# Editing a nanobody against bacterial glycine–tRNA ligase

A helical tyrosine stands out at this site on bacterial glycine–tRNA ligase, in a neighbourhood of arginines, aspartates and a few hydrophobic side chains.

Target sequence: MTVAVLPLVKKDGIAEVAKELELSLREEFTTFFDLSGAIGRRYRRMDEIGTPYCITVDYQSLDDRTVTLRYRDSMEQVRIGMDEIVSAIKEANKNYKRVEK

Starting nanobody: EVQLVESGGGLVRAGGSLRLSCAASLRGYSISTSTFGWFRQDPGKEREFVAAIYWKDGRTSYPDSVKGRFTISKDNARNAVYLQMNNLKPEDTAVYYCAVMAWPIGPDGPELYWGQGTQVTVSS

Here is the predicted structure of the unmutated complex.
């Protein structure tokens, strides 16, 4: 499914790390990369187009390679390792299916 | 509403120590999922990352320039974060800012807030 990768700011190497992460995730998922405006407004844009997963790359990411993953439908957010993103989303996709109709 | 108030700055000799405090008020935001940070800035330069702490599990991060000398910590009861700065050098002279990436209660995404800053001056 679709994953948005959102650098917190455009500077200090964060956008570059976020872009590298976005490119690596494209092997598994459809991805968006968005730098426009304040981070909260970018989350609103992703929600408006139905993006189920948003990832924020921030200053802590540069040191410990963790990110914030937000699940749109539950509004739950967690901090996880970059190496855990694919497995976390695949597990959520098993549970995030159309409610049986 | 988010308010961050820094204190504890001042003048200190090289080799000395100083402890900064940041009192946080997060009305309408979840503190448990917030990431707090300290940044510093010289006039005319961009802000430099100094330390971060994820509130929920206390996980911390530092750039190499301050590792081993600076420690970020938190006090759950006071909703406060601290920066213990040891073995201070003249290069550490800057305005130090507290910041938080906080998630509002409800459907909106996170927001980044900054304090007013507190001056730290390290004399030779």

Numbering is sequential along each chain, and edits always refer to the binder. All structures and binding outcomes are computational estimates, and none has been measured.

## Trial 1: E111F

E111, in CDR3, grazes target I39. For the E111F variant, predicted affinity falls relative to the parent sequence, here the starting nanobody. No reliable pose emerges, so the cause is unclear.

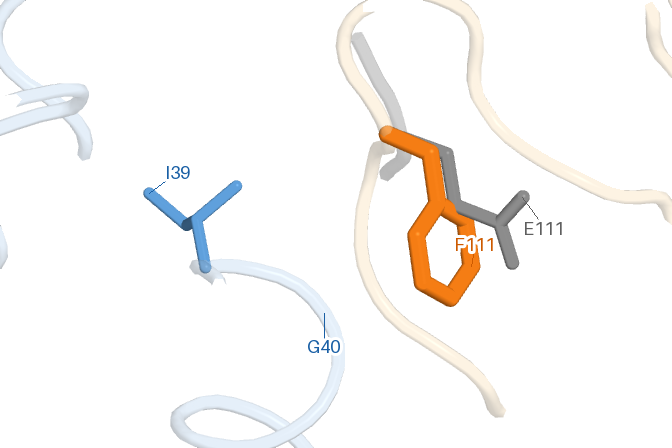
E111F near target I39 and G40, with the old side chain gray, the new one orange and target residues blue. These views use one predicted model apiece and draw its polar contacts as dashes; a bond that most other predictions lack is treated as absent in the text.

## Trial 2: W103L

W103, in CDR3, nestles against target Y43, T68, R70 and Q77. It seems from the model that W103L binds far less strongly than the parent sequence. Its placement is uncertain, but leucine probably cannot span the helix and strand residues that the broad indole reaches.

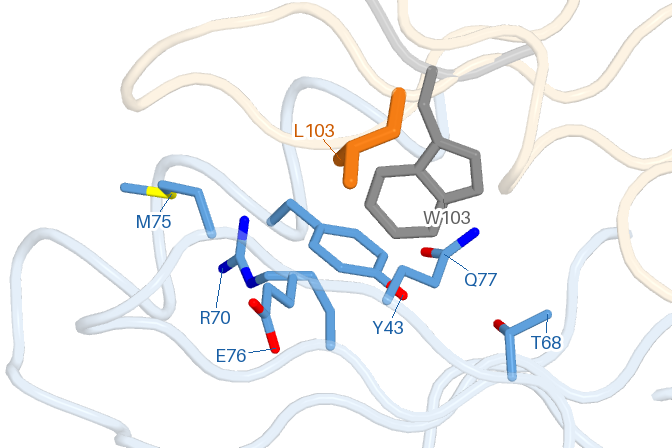
W103L near target Y43, T68, R70 and Q77.

## Trial 3: S61N/G109S

S61, in CDR2, rests against target Q60 and D63, while G109, in CDR3, skims target G40 and Y43. Carrying S61N/G109S, the binder is predicted to bind much worse. There is no trustworthy pose, and either edit could be responsible.

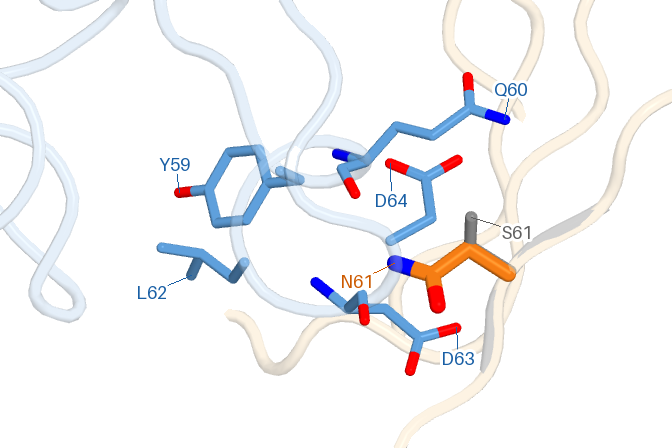
S61N, overlaid on the parent pose, near target Y59, Q60 and D63.

## Trial 4: T35I/P110I

T35, in CDR1, brushes target Q60 and R79. P110, in CDR3, lies against target I39 and Y43 and shares a backbone hydrogen bond with target G40. With T35I/P110I, the binder is expected to attach far less firmly. Its pose is unresolved. Losing proline may loosen the loop, though the edits cannot be separated.

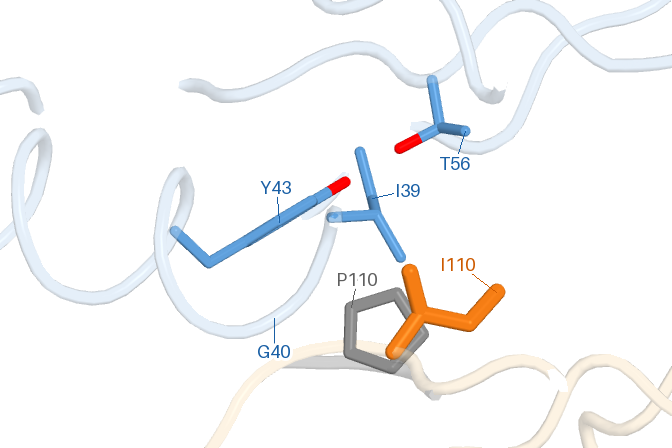
P110I, overlaid on the parent pose, near target I39, G40 and Y43.

## Trial 5: R59H/T60Q

In CDR2, R59 makes a backbone hydrogen bond with target Q60, which T60 only grazes. The binder bearing R59H/T60Q is predicted to stick far better, and becomes the parent sequence.

The pose shifts. H59 settles against target Q60 and D64 and hydrogen-bonds to target D63, which the binder's new Q60 merely brushes. Binder S61 now hydrogen-bonds to D63 too, while binder Y62 loses its backbone bond there. Elsewhere, binder R47 gains a backbone hydrogen bond with target K11, and binder M101 meets target I39. Compact donors around the D63 carboxylate plausibly help, but the credit belongs to the pair of edits.

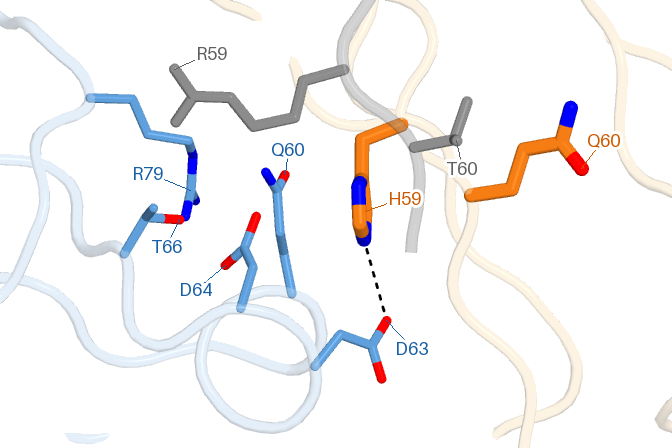
R59H/T60Q near target Q60, D63 and D64.

## Trial 6: Y54R/P110A

Y54, in CDR2, leans on target R79, and P110 now leans on target Y43. For Y54R/P110A, computed affinity drops sharply. The model cannot place this variant reliably. Arginine may repel R79, and alanine may leave the loop too flexible.

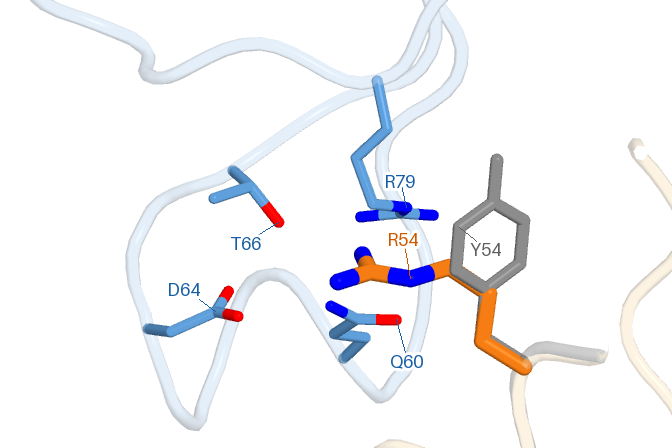
Y54R, overlaid on the parent pose, near target Q60 and R79.

## Trial 7: P110L

This time P110, the neighbour of target Y43, changes alone. The P110L variant appears in the model to bind far less strongly. Leucine still contacts Y43 and adds a backbone hydrogen bond with it, but the pose moves, and binder H59 and M101 lose target D64 and I39, respectively. Proline's ring probably shapes the loop in a way that hydrophobic bulk cannot replace.

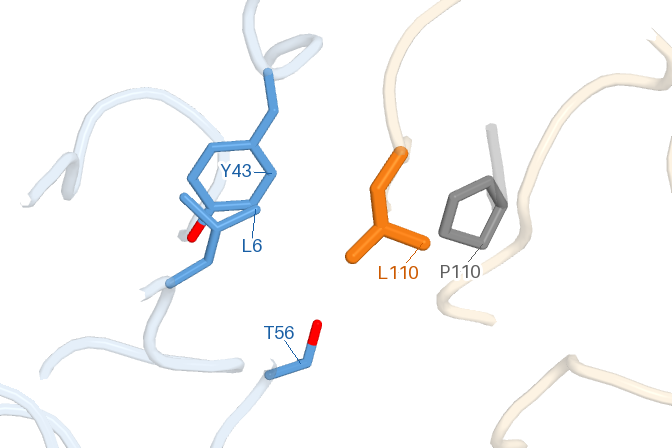
P110L near target L6, Y43 and T56.

## Trial 8: W103K

W103 still sits among target Y43, T68, R70 and Q77. Carrying W103K, the binder is computed to bind much worse, and no dependable pose results. Like leucine, lysine lacks a flat aromatic face, and its charge may also be unwelcome beside R70.

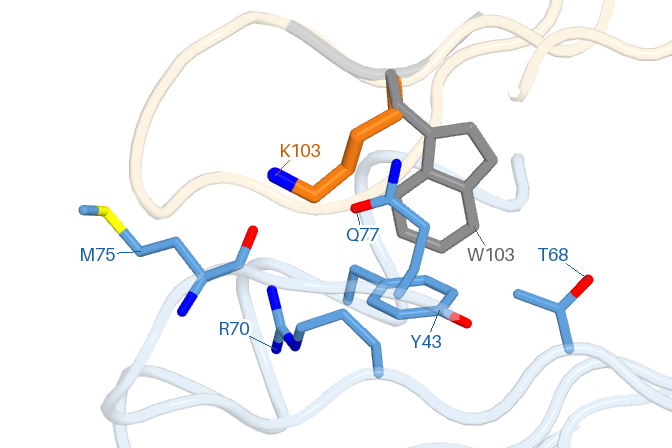
W103K, overlaid on the parent pose, near target Y43, T68, R70 and Q77.

## Trial 9: Y54D/G106S

Y54 rests on target R79, and G106, in CDR3, skims target M75. With Y54D/G106S, the binder is expected to attach much less firmly. D54 only grazes target Q60 and R79, and S106 only grazes target R70 and M75. A salt bridge between binder E46 and target K11 also disappears. Opposite charge may be a poor substitute for a ring against R79, although G106S could contribute.

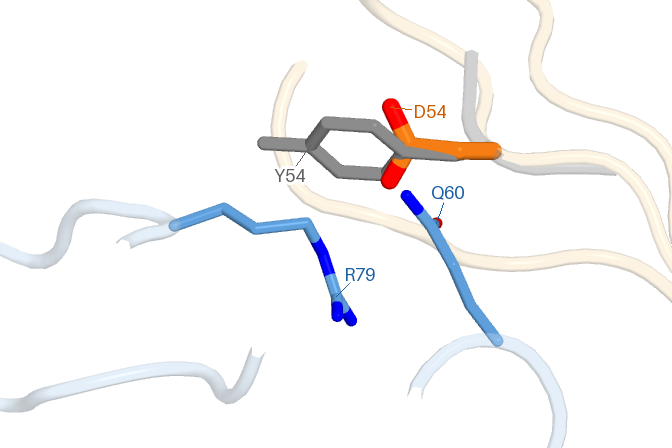
Y54D near target Q60 and R79.

## Trial 10: Y54Q/P107G

Y54 contacts target R79, while P107, in CDR3, lies against target M75. The binder bearing Y54Q/P107G is predicted to stick far worse. Its position is uncertain. Both edits remove a ring, so lost packing or a floppier loop could be the cause.

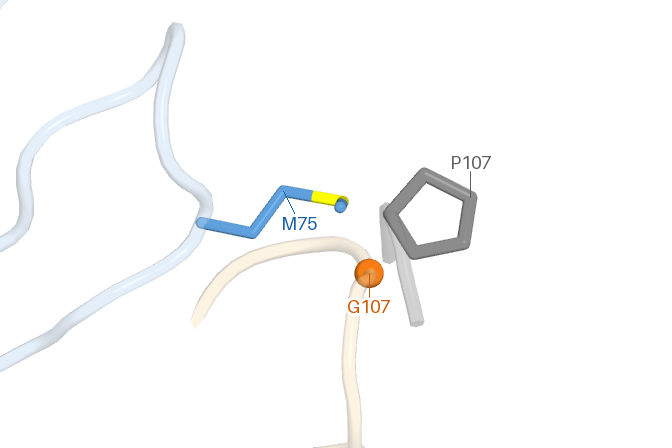
P107G, overlaid on the parent pose, near target M75.

## Trial 11: L112F

L112, in CDR3, now just brushes target I39. For L112F, predicted affinity falls. F112 reaches target L8, and binder M101 picks up target T56, so these added contacts do not explain the decline.

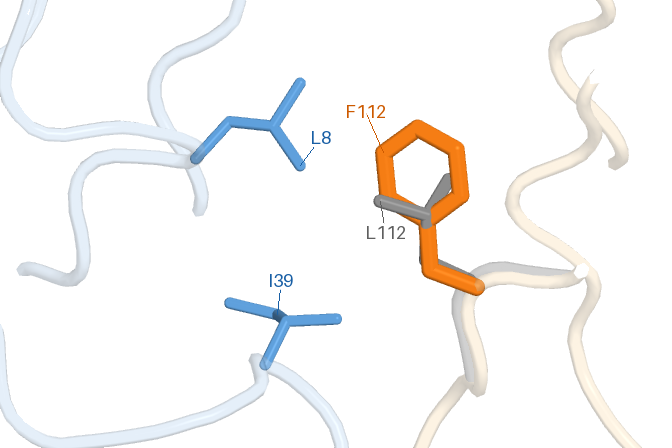
L112F near target L8 and I39.

## Trial 12: S61M

S61 hydrogen-bonds to target D63. In the model, S61M seems to bind far less strongly. Methionine lies against target Q60 and D63 without that bond, and binder M101 moves off target I39. The carboxylate probably prefers a small hydroxyl donor to a long, nonpolar neighbour.

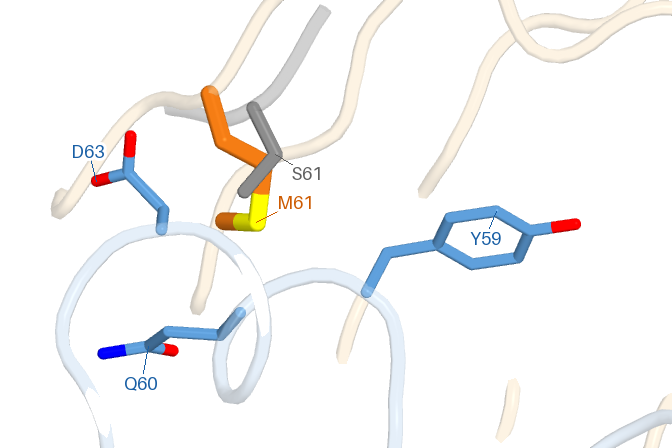
S61M near target Y59, Q60 and D63.

## Trial 13: G109W

G109 makes only glancing contact with target Y43 and R70. Carrying G109W, the binder is predicted to bind better, and this becomes the parent sequence, retaining R59H/T60Q.

W109 lies against target Y43 and R44 and hydrogen-bonds to target D47. Binder E111 gains a hydrogen bond to the backbone of target G40, while binder P107 leaves target M75. Tryptophan likely suits this helix face because its rings cover tyrosine and arginine while its NH can donate to aspartate.

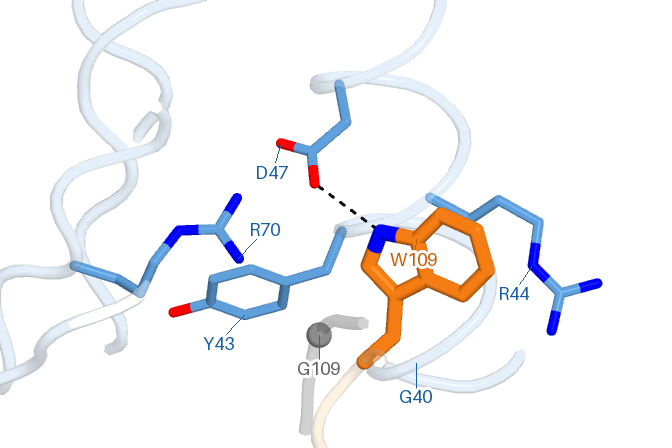
G109W near target Y43, R44 and D47.

## Trial 14: E111Y/L112P

E111 now bonds to the backbone of target G40, and L112 skims target L8 and I39. With E111Y/L112P, the binder is expected to attach far less firmly. No reliable pose emerges. Tyrosine may forfeit the hydrogen bond, or proline may distort the loop.

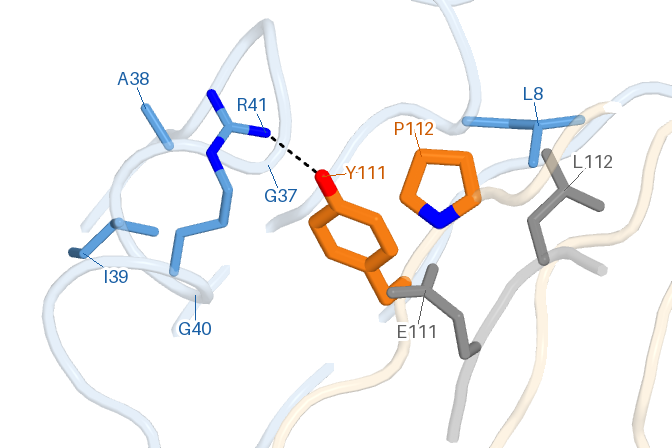
E111Y/L112P near target L8, I39 and G40.

## Trial 15: T35V/P110I

T35 grazes target D58, and P110 rests on target Y43. The binder bearing T35V/P110I is computed to stick much worse. Its pose is unresolved. The result fits a need for proline at 110, though T35V is untested alone.

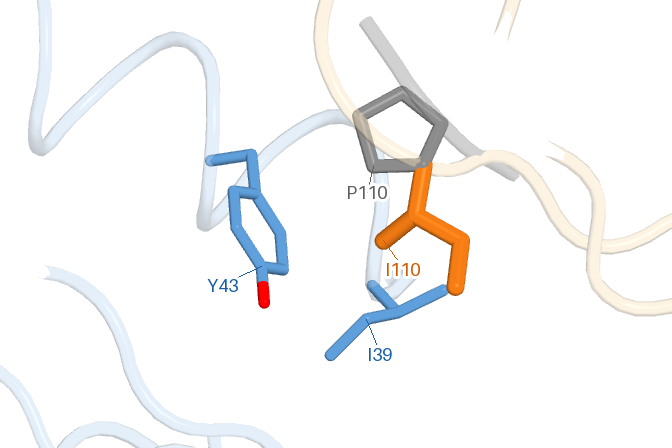
P110I, overlaid on the parent pose, near target I39 and Y43.

## Trial 16: H59R/W109G

H59 contacts target Q60 and D63, and W109 engages target Y43, R44 and D47. For H59R/W109G, which restores both starting residues, predicted affinity drops steeply. R59 returns to its backbone bond with target Q60, and G109 only skims target G40 and Y43. A salt bridge between binder K67 and target D63 returns, but evidently does not compensate. Binder Q60 is still present, so T60Q alone appears insufficient to hold the gains.

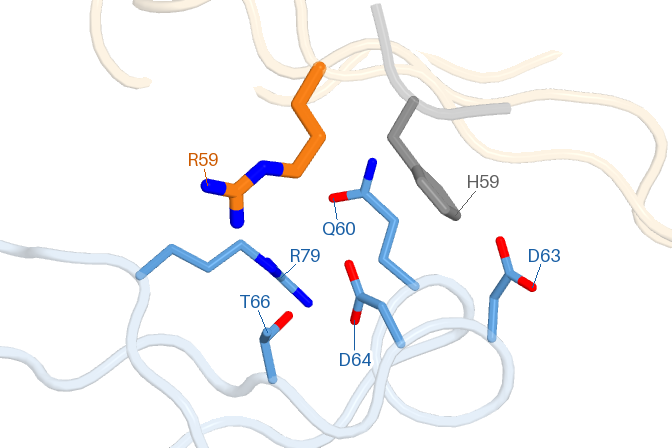
H59R near target Q60, D63 and D64.

## Trial 17: D57Y/D108F

D57, in CDR2, brushes target Q60, and D108, in CDR3, brushes target M75. The model suggests that D57Y/D108F binds far less strongly. The variant cannot be placed reliably, and such light original contacts offer no explanation.

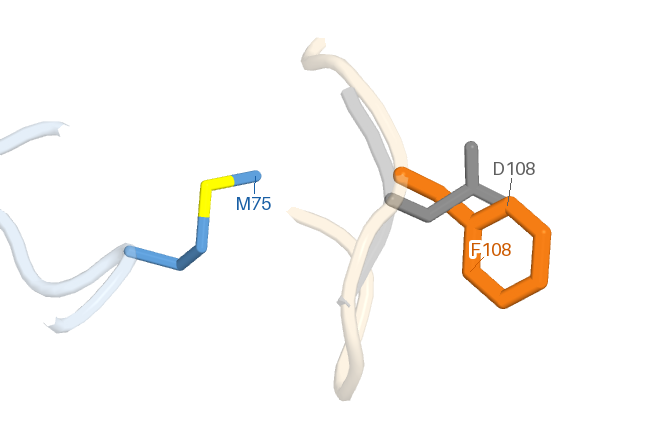
D108F near target M75.

## Trial 18: S61N/L112M

S61 touches target Y59 and hydrogen-bonds to target D63, while L112 grazes target L8 and I39. Carrying S61N/L112M, the binder is predicted to bind much worse. No dependable pose results. Asparagine may fit serine's spot poorly, as trial 3 also suggests, but it is never tested alone.

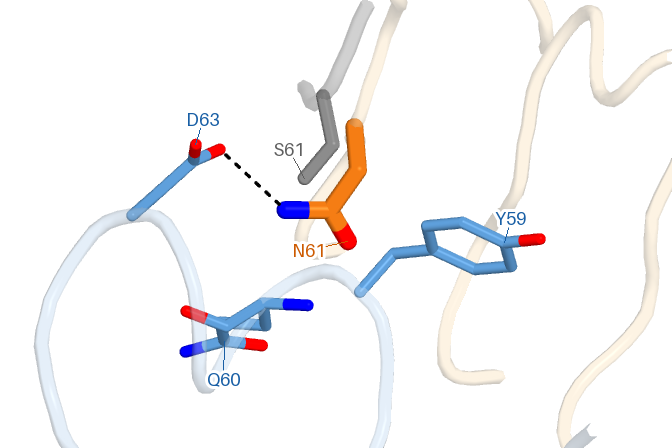
S61N near target Y59, Q60 and D63.

## What this target wants

The best design is R59H/T60Q/G109W, from trial 13. It is predicted to bind far better than the starting nanobody, through a confidently modelled interface.

Final sequence: EVQLVESGGGLVRAGGSLRLSCAASLRGYSISTSTFGWFRQDPGKEREFVAAIYWKDGHQSYPDSVKGRFTISKDNARNAVYLQMNNLKPEDTAVYYCAVMAWPIGPDWPELYWGQGTQVTVSS

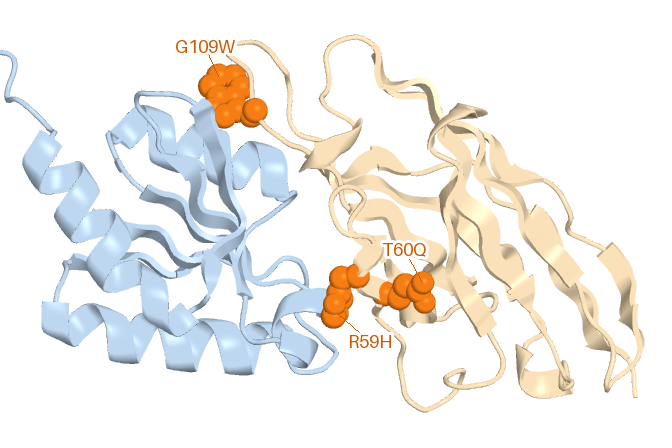
The final complex, with the target pale blue, the binder pale orange and side chains that differ from the start as orange spheres.

Around target Y43, the predictions favor rings in CDR3: W103 reaching across to target T68, R70 and Q77, W109 covering target R44 and bonding to target D47, and P110 probably holding the loop's shape. Nearby, binder E111 bonds to the backbone of target G40, and binder M101 rests on target I39.

At target D63, they favor compact hydrogen-bond donors, namely binder S61 and H59, the latter introduced together with T60Q. Binder Y54 against target R79 looks worth keeping, although it is only ever changed alongside another residue. Framework F39 and F49 on target Y59, and the bond from binder T33 to target Q77, are present at both start and finish but untested.

The predictions argue against leucine or lysine at 103, replacing P110, methionine at 61, and phenylalanine at 111 or 112. Extra bulk helps at 109, where the new ring finds both a surface to cover and a polar partner, but extra contact alone does not guarantee better predicted binding.